# A helical minibinder against Shewanella RcsF

## The starting design and how it sat

The target was RcsF, a protein of the Rcs stress response system, from Shewanella.

Target sequence: MKVAFPVVSLSLLLLSGCSNYTFHSNLDKDEINNYFKPSQVTLYENRMPDAPYTALGMIEGTDCQIDENASPASVANARTDARRKAADKNANGIIMQKCAAIPEPAEGCFTRTLCIGQAIKVSGQ

Starting 73-residue binder: SDLDDIIRYLRRVIREIANLPNSPDRRAKKREIRIKLSVLEKMVDQKIRDREARRQLLELVEFLFEIVRSFAD

Predicted complex (target, then binder):
Amino acid sequence: MKVAFPVVSLSLLLLSGCSNYTFHSNLDKDEINNYFKPSQVTLYENRMPDAPYTALGMIEGTDCQIDENASPASVANARTDARRKAADKNANGIIMQKCAAIPEPAEGCFTRTLCIGQAIKVSGQ
Amino acid sequence: SDLDDIIRYLRRVIREIANLPNSPDRRAKKREIRIKLSVLEKMVDQKIRDREARRQLLELVEFLFEIVRSFAD
């Protein structure tokens, strides 16, 4: 999330502006929750949940290298984006995930990755 | 570019698959989507020059065929 980036970027720039990294700032609560919300979604790769679940629909996670000098799009970032979108649907899991990486420029991205899966809500989790 | 067209089309088809549960005529929509997936498969095979990207995209298209097949009519 770009709005948390001053907080995160400031942390990374800690060495140049030492005391600035201590921002226990109010921007942090909602932005921190949004940053960590995807980690609450379990990826079920090559397996199914051990408990009953409800299907919440298909989701697509993406990553796009907009700047030619930035890091290439990664499957990891696309998976994180998929988890975020699943969490927005109140899911706690994703099943049947498949990913593709495209190293050629298209649609404003120098490189792109995407992951497709089904968002689910597993009982008792 | 041809890649731009493929990516745009792929994402449209993915959205149509995501909306299948809400379709009033699911059998007809599945048939339409399978036709679009066949066109997409051909476009990827013919126009994507990077071998690894082509392989991954073709595998993704095959995955989408399986997803569509799994929906009840």

All structures and binding outcomes here were predicted by computation, and none was measured. Residues belong to the binder unless identified as the target's.

The binder lay with helices 1 and 3 across the target's strands and its loop from Pro103 to Glu107. On helix 1, Leu3 and Ile7 rested against target Ile102, Asp4 and Arg8 engaged target Glu107, and Arg11 formed a salt bridge with target Glu60. On helix 3, Gln56 hydrogen-bonded to the backbone of target Ala101, while Leu60, Phe63 and Ile67 covered the strand surface around target Lys98, Ile116 and Met58.

## The rim of the site and the Glu107 loop

The first variant combined Ala18 to Trp, Asp50 to Tyr and Ala53 to Val. Ala18 had grazed target Met58, Asp50 lay near the like charge of target Glu104, and Ala53 brushed target Ala101 and Pro103. With these mutations in place, predicted binding was far worse than the starting design's. No reliable complex emerged. Added bulk may have crowded the interface, but no single mutation could be blamed.

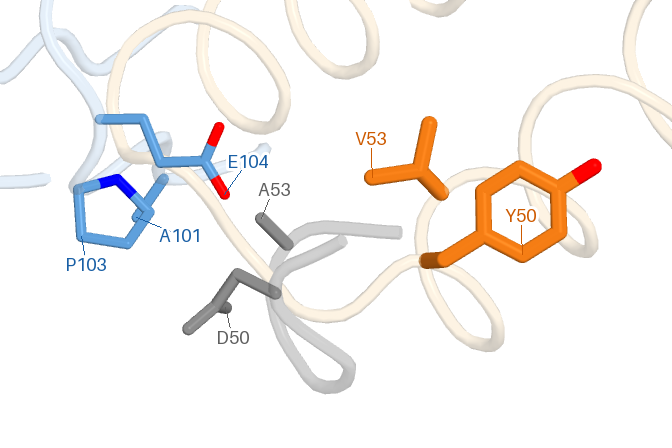
Asp50 to Tyr and Ala53 to Val on the earlier pose near target Ala101, Pro103 and Glu104, with old side chains gray, new ones orange and target residues blue. Each close-up shows one of several predicted models, with close polar atoms joined by dashes; only those that persist from model to model count as bonds in the text.

Pro21 to His changed a helix 1 residue that had no consistent contact with the target. Of the two designs, the variant was the better predicted binder, and it was carried forward. His21 made no lasting contact either, although Gln56 settled against target Ala101 and Leu60 traded target Leu114 for Ala100. Removing a proline may have eased the helix backbone.

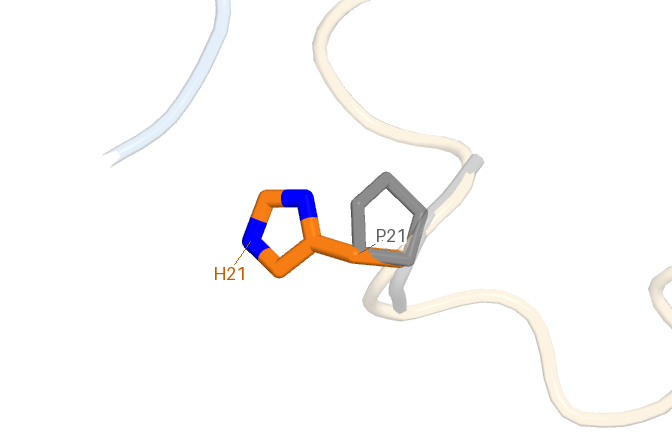
Pro21 to His, with no target residue close enough to draw.

Asp4 to Asn removed a charge from a residue that touched target Ala106 and Glu107 and hydrogen-bonded to the latter's backbone. The variant was expected to roughly match the best design so far, and was not kept. Asn4 preserved the hydrogen bond with less packing, which suggested that the charge mattered little.

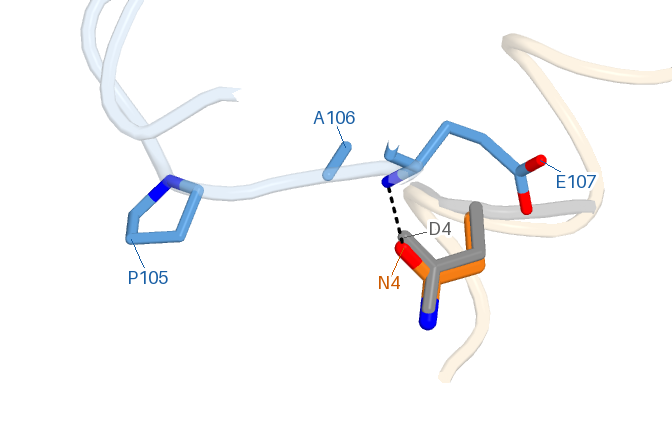
Asp4 to Asn beside target Pro105, Ala106 and Glu107.

Glu59 to Ile replaced a helix 3 residue that formed a salt bridge with target Lys98. The mutation was predicted to impair binding severely and was dropped. The binder found no convincing placement. A branched hydrophobic group may have been a poor neighbor for the lysine's charge, and the result did not show that the bridge itself was needed.

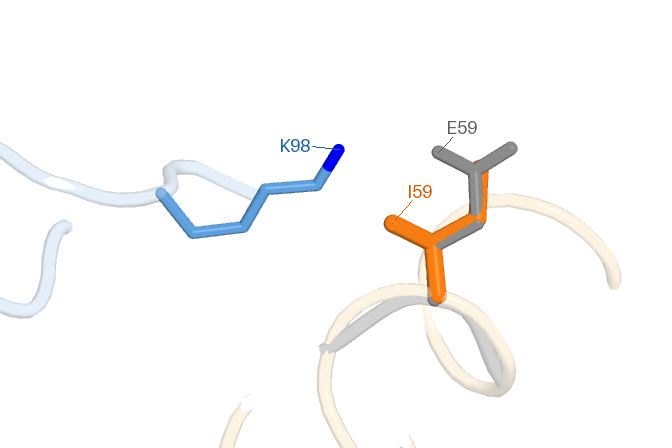
Glu59 to Ile on the earlier pose, beside target Lys98.

Ile7 to Val shortened a helix 1 side chain lying against target Ile102, Glu107 and Arg112. With valine in place, the modelled binder bound better, and it became the best design so far. Val7 still met target Glu107 and Arg112 but no longer Ile102. The smaller residue may have fitted more easily, though the contacts showed no obvious gain.

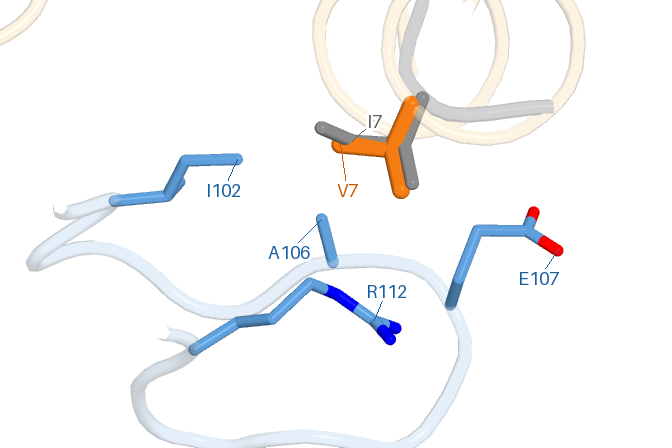
Ile7 to Val among target Ile102, Ala106, Glu107 and Arg112.

Asp4 to Ser altered the residue bonded to the backbone of target Glu107, close to that glutamate's negative charge. Neither design was clearly the better predicted binder, so Asp4 stayed. Ser4 kept the hydrogen bond and nestled against the glutamate, implying that a small neutral polar group could do the same job.

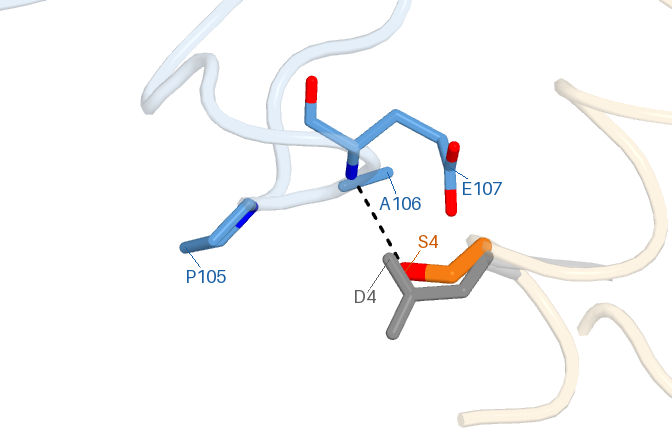
Asp4 to Ser beside target Pro105, Ala106 and Glu107.

## Across the faces of helices 1 and 3

Leu3 to Phe, Arg8 to Leu and Ile67 to Leu came together. Leu3 had touched target Ile102, Glu104 and Ala106, Arg8 formed a salt bridge with target Glu107, and Ile67 rested on target Met58. The best design so far remained much the better binder in the prediction. The variant had no dependable pose, and the loss of Arg8's charge could not be separated from the two changes in shape.

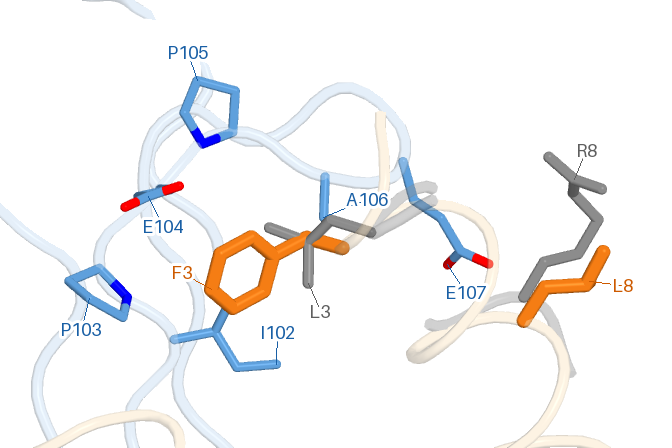
Leu3 to Phe and Arg8 to Leu along the target stretch from Ile102 to Glu107.

The next variant carried Arg11 to Lys, Leu60 to Ala and Phe63 to Tyr. Arg11 had paired with target Glu60, Leu60 contacted target Lys98, Ala100 and Ile116, and Phe63 leaned on target Lys98. Together the mutations greatly weakened predicted binding and were discarded. The binder moved to a different pose, where none of the new residues held a contact. Stripping hydrophobic surface from position 60 was one possible cause, but it was not tested alone.

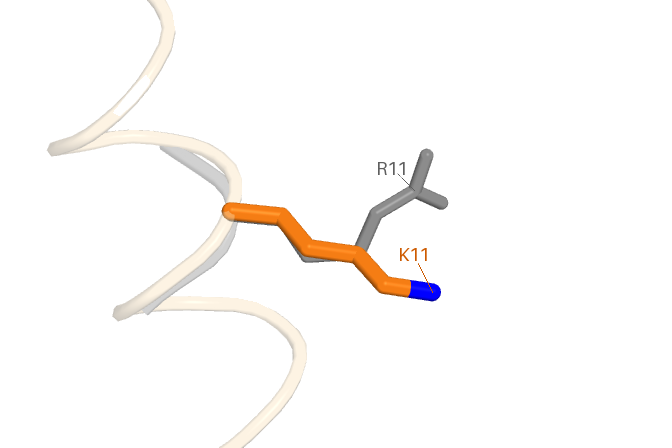
Arg11 to Lys, with the old binder laid onto the new pose and no target residue close enough to draw.

Asp4 to Lys reversed the charge at the residue hydrogen-bonded to target Glu107. With lysine in place, computed binding was far worse, and the mutation was set aside. Lys4 touched the glutamate but made neither the backbone hydrogen bond nor a salt bridge. A short polar group apparently suited this spot better than an opposite charge on a long chain.

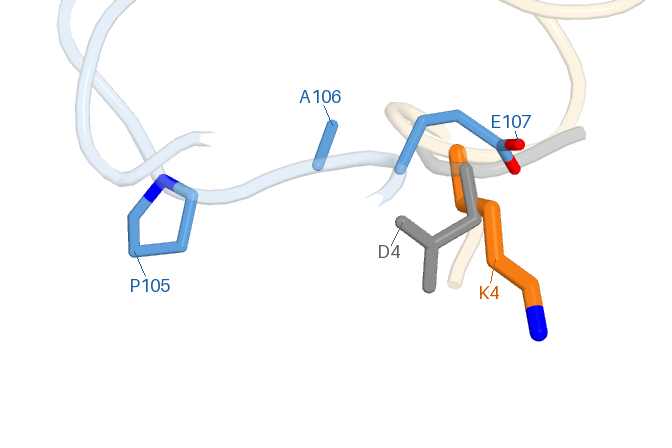
Asp4 to Lys beside target Pro105, Ala106 and Glu107.

Glu59 to Leu again exchanged the salt-bridge partner of target Lys98. Of the two, the best design so far was by far the stronger predicted binder, and it stood. As with isoleucine, no trustworthy complex formed, pointing to a dislike of large hydrophobic groups here, whatever their branching.

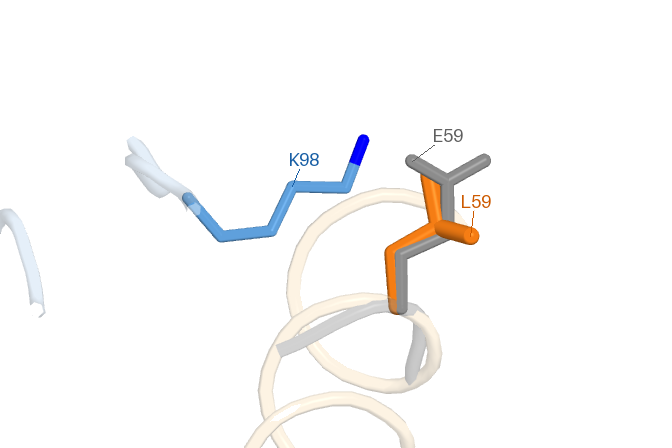
Leu in place of Glu59 on the earlier pose, beside target Lys98.

Leu57 to Trp enlarged a helix 3 residue seated against target Ala100 and Ile102. The variant was expected to be heavily outperformed and was not adopted. It could not be placed on the target with any certainty, probably because the indole ring needed more room than this flat patch allowed.

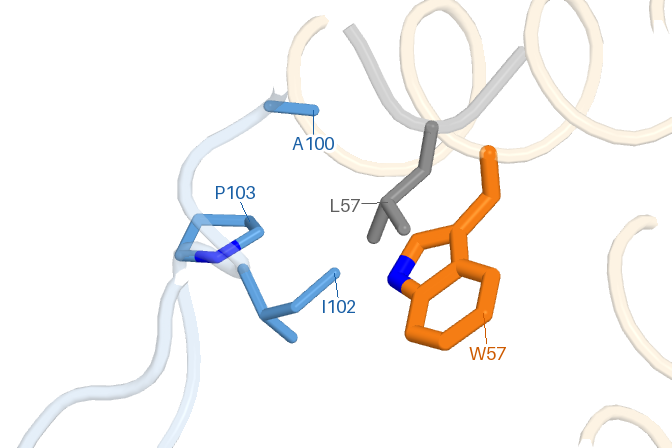
Leu57 to Trp on the earlier pose, near target Ala100, Ile102 and Pro103.

## The Met58 strand and its neighbors

Ala18 to Ile enlarged a helix 1 residue that by now sat against target Met58. The mutation improved predicted binding and was carried forward. Ile18 met the same methionine, presumably burying more of its nonpolar side chain than alanine could.

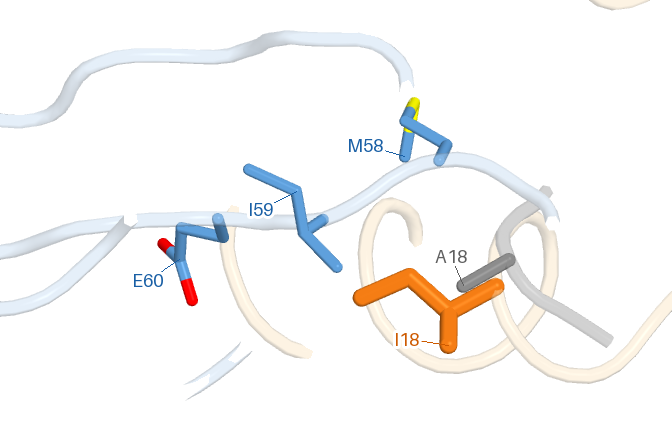
Ala18 to Ile beside target Met58, Ile59 and Glu60.

Lys29 to Leu, Asp50 to Gly and Phe63 to Ala were made together. Lys29, on helix 2, had no regular target contact, Asp50 sat in a loop near the acidic target Glu104, and Phe63 covered target Gln97, Lys98 and Ile116. With all three in place, the binder was predicted to bind better, and all were kept.

Leu29 stayed clear of the target, Gly50 only skimmed target Glu104, and Ala63 retained target Lys98. Elsewhere, His21 reached target Leu56 and Gly57, and Glu52 met target Pro103. Arg11 lost its bridge to target Glu60, and Leu3 left target Ile102. Less charge repulsion and less bulk may have let the binder resettle, but the credit belonged to the set.

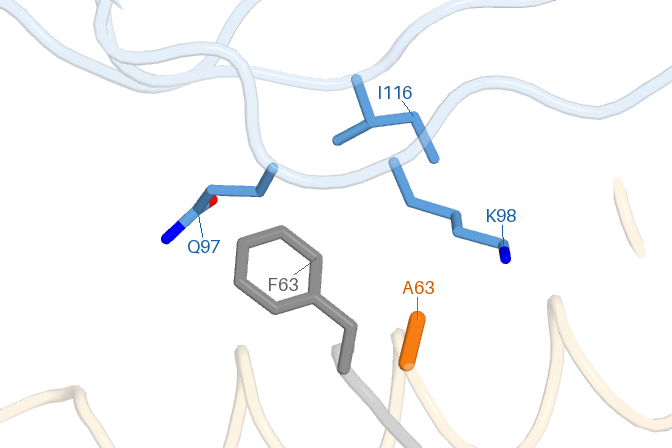
Phe63 to Ala beside target Gln97, Lys98 and Ile116.

## Between the loop and the strands

Asp4 to Thr revisited the hydrogen bond to the backbone of target Glu107. The best design so far was much the better of the two in modelled binding, and was retained. The variant adopted another pose, with Thr4 off the target. Since serine had been tolerated, albeit in an earlier design, threonine's extra methyl branch may have disturbed the local geometry.

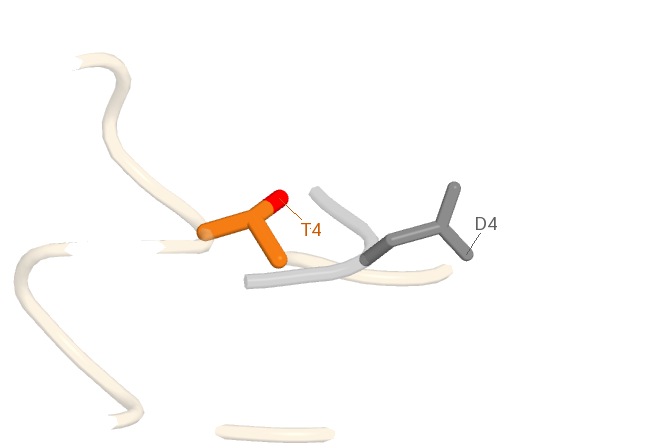
Asp4 to Thr, with the old binder laid onto the new pose and no target residue close enough to draw.

Ile17 to Val trimmed a helix 1 residue in only glancing contact with target Met58. The variant was predicted to bind about as well as the best design so far, and was not taken up. Val17 remained peripheral, and a new salt bridge from Arg11 to target Glu107 brought no evident benefit.

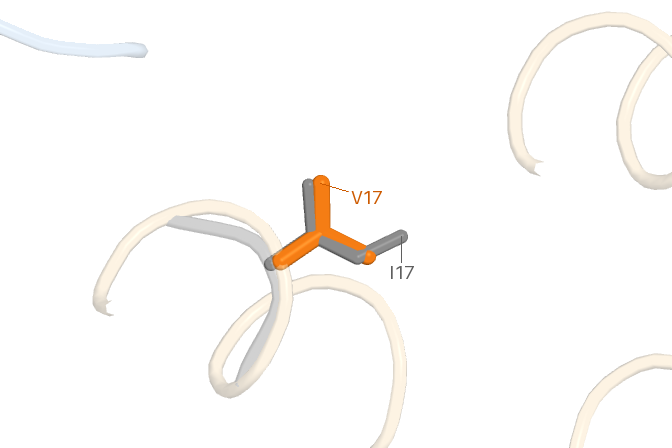
Ile17 to Val, with no target residue close enough to draw.

Glu59 to Ala cut back the side chain paired with target Lys98. This made little difference to predicted binding, and Glu59 stayed. Ala59 scarcely reached the lysine, while Leu3 regained target Ile102. The bridge thus seemed dispensable, and the isoleucine and leucine results more likely reflected hydrophobic bulk, although those came from earlier designs.

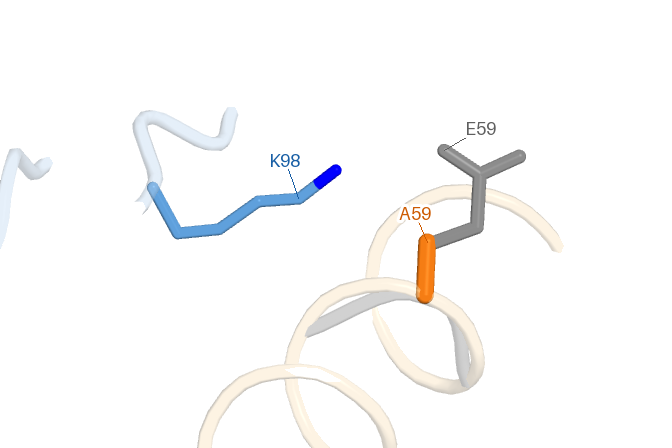
Glu59 to Ala beside target Lys98.

Leu60 to Arg put a charge at a helix 3 position resting on target Ala100 and Leu114. With arginine in place, expected binding was far worse, so leucine was retained. No credible pose was found. The charged group would probably have been buried on a nonpolar patch flanked by the positive target Lys98 and Arg112.

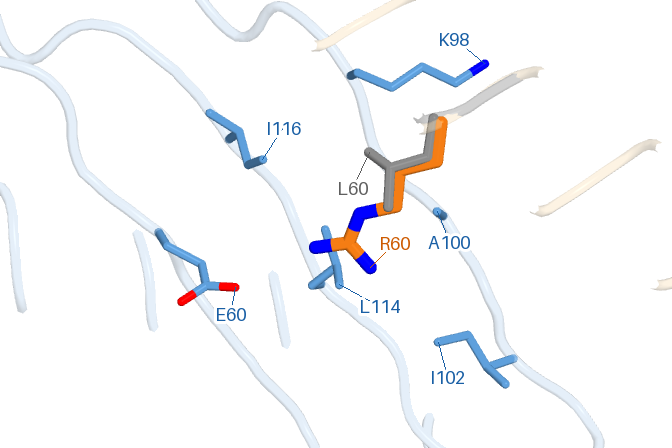
Leu60 to Arg on the earlier pose, among target Glu60, Lys98, Ala100, Ile102, Leu114 and Ile116.

His21 to Pro restored the original residue where histidine now lay along target Ala55, Leu56 and Gly57. The best design so far was the far better predicted binder, and His21 stayed. The variant lacked a well-defined complex. Proline may have both distorted the helix and removed contacts on which the design had come to depend.

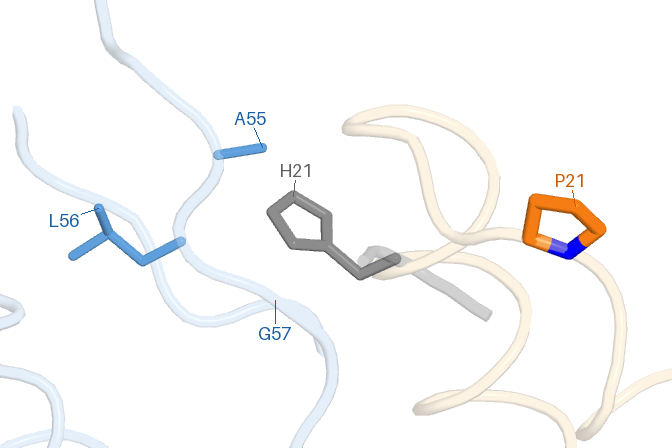
His21 to Pro on the earlier pose, beside target Ala55, Leu56 and Gly57.

Ile18 to Tyr placed an aromatic ring at the contact with target Met58. The variant was outperformed in predicted binding and was not kept. Tyr18 touched target Met58 and Ile59, but Ile14, Glu52 and Ala53 lost their contacts with target Ile116, Pro103 and Glu104, respectively. The ring may have tilted the binder, in keeping with the poor showing of the combination containing Trp18.

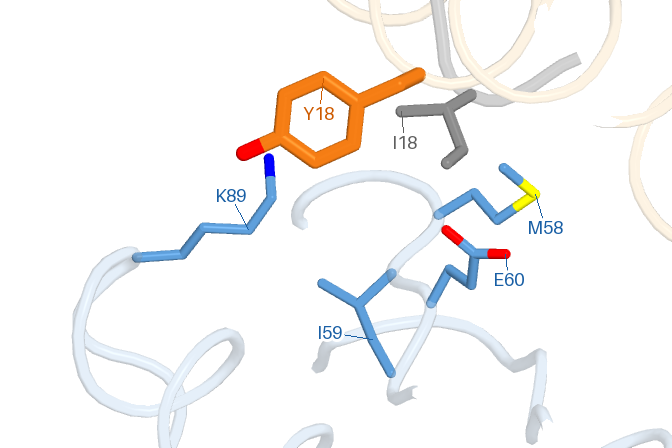
Ile18 to Tyr near target Met58, Ile59, Glu60 and Lys89.

## The final interface

The best design overall carried Ile7 to Val, Ala18 to Ile, Pro21 to His, Lys29 to Leu, Asp50 to Gly and Phe63 to Ala. It was predicted to bind far better than the starting design, with a confidently modelled interface.

Final sequence: SDLDDIVRYLRRVIREIINLHNSPDRRALKREIRIKLSVLEKMVDQKIRGREARRQLLELVEALFEIVRSFAD

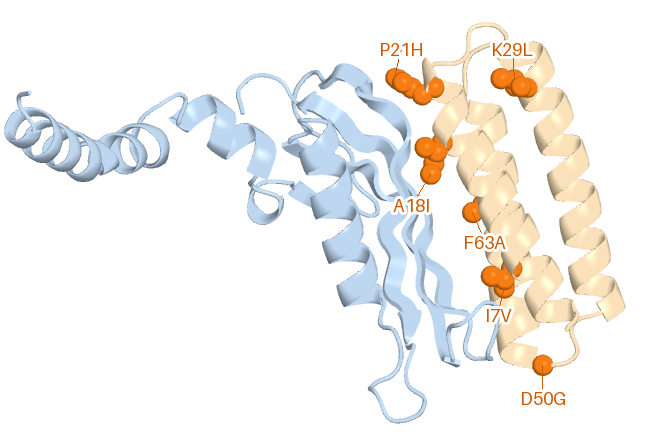
The whole final complex, with the target pale blue, the binder pale orange and side chains that differ from the start as orange spheres.

On the target's strands, the predictions favored medium-sized aliphatic side chains: Ile18 on target Met58, Leu57 on target Ile102, and Leu60 on target Ala100 and Leu114. They also favored histidine over proline at position 21, along target Ala55 to Gly57. Ile14, Gln56, Ile67 and Phe71 added contacts but were never tested individually.

At the target's Glu107 loop, they favored Val7 and an Asp, Asn or Ser at position 4 that could hydrogen-bond to the backbone. Arg8 kept its salt bridge there, though its own contribution was not isolated. Position 59 accepted Glu or Ala, while the small Gly50 and Ala63 were supported only as a set with Leu29.

The predictions argued against Lys or Thr at position 4, large aromatic rings at 18 and 57, Ile or Leu at 59, and Arg at 60.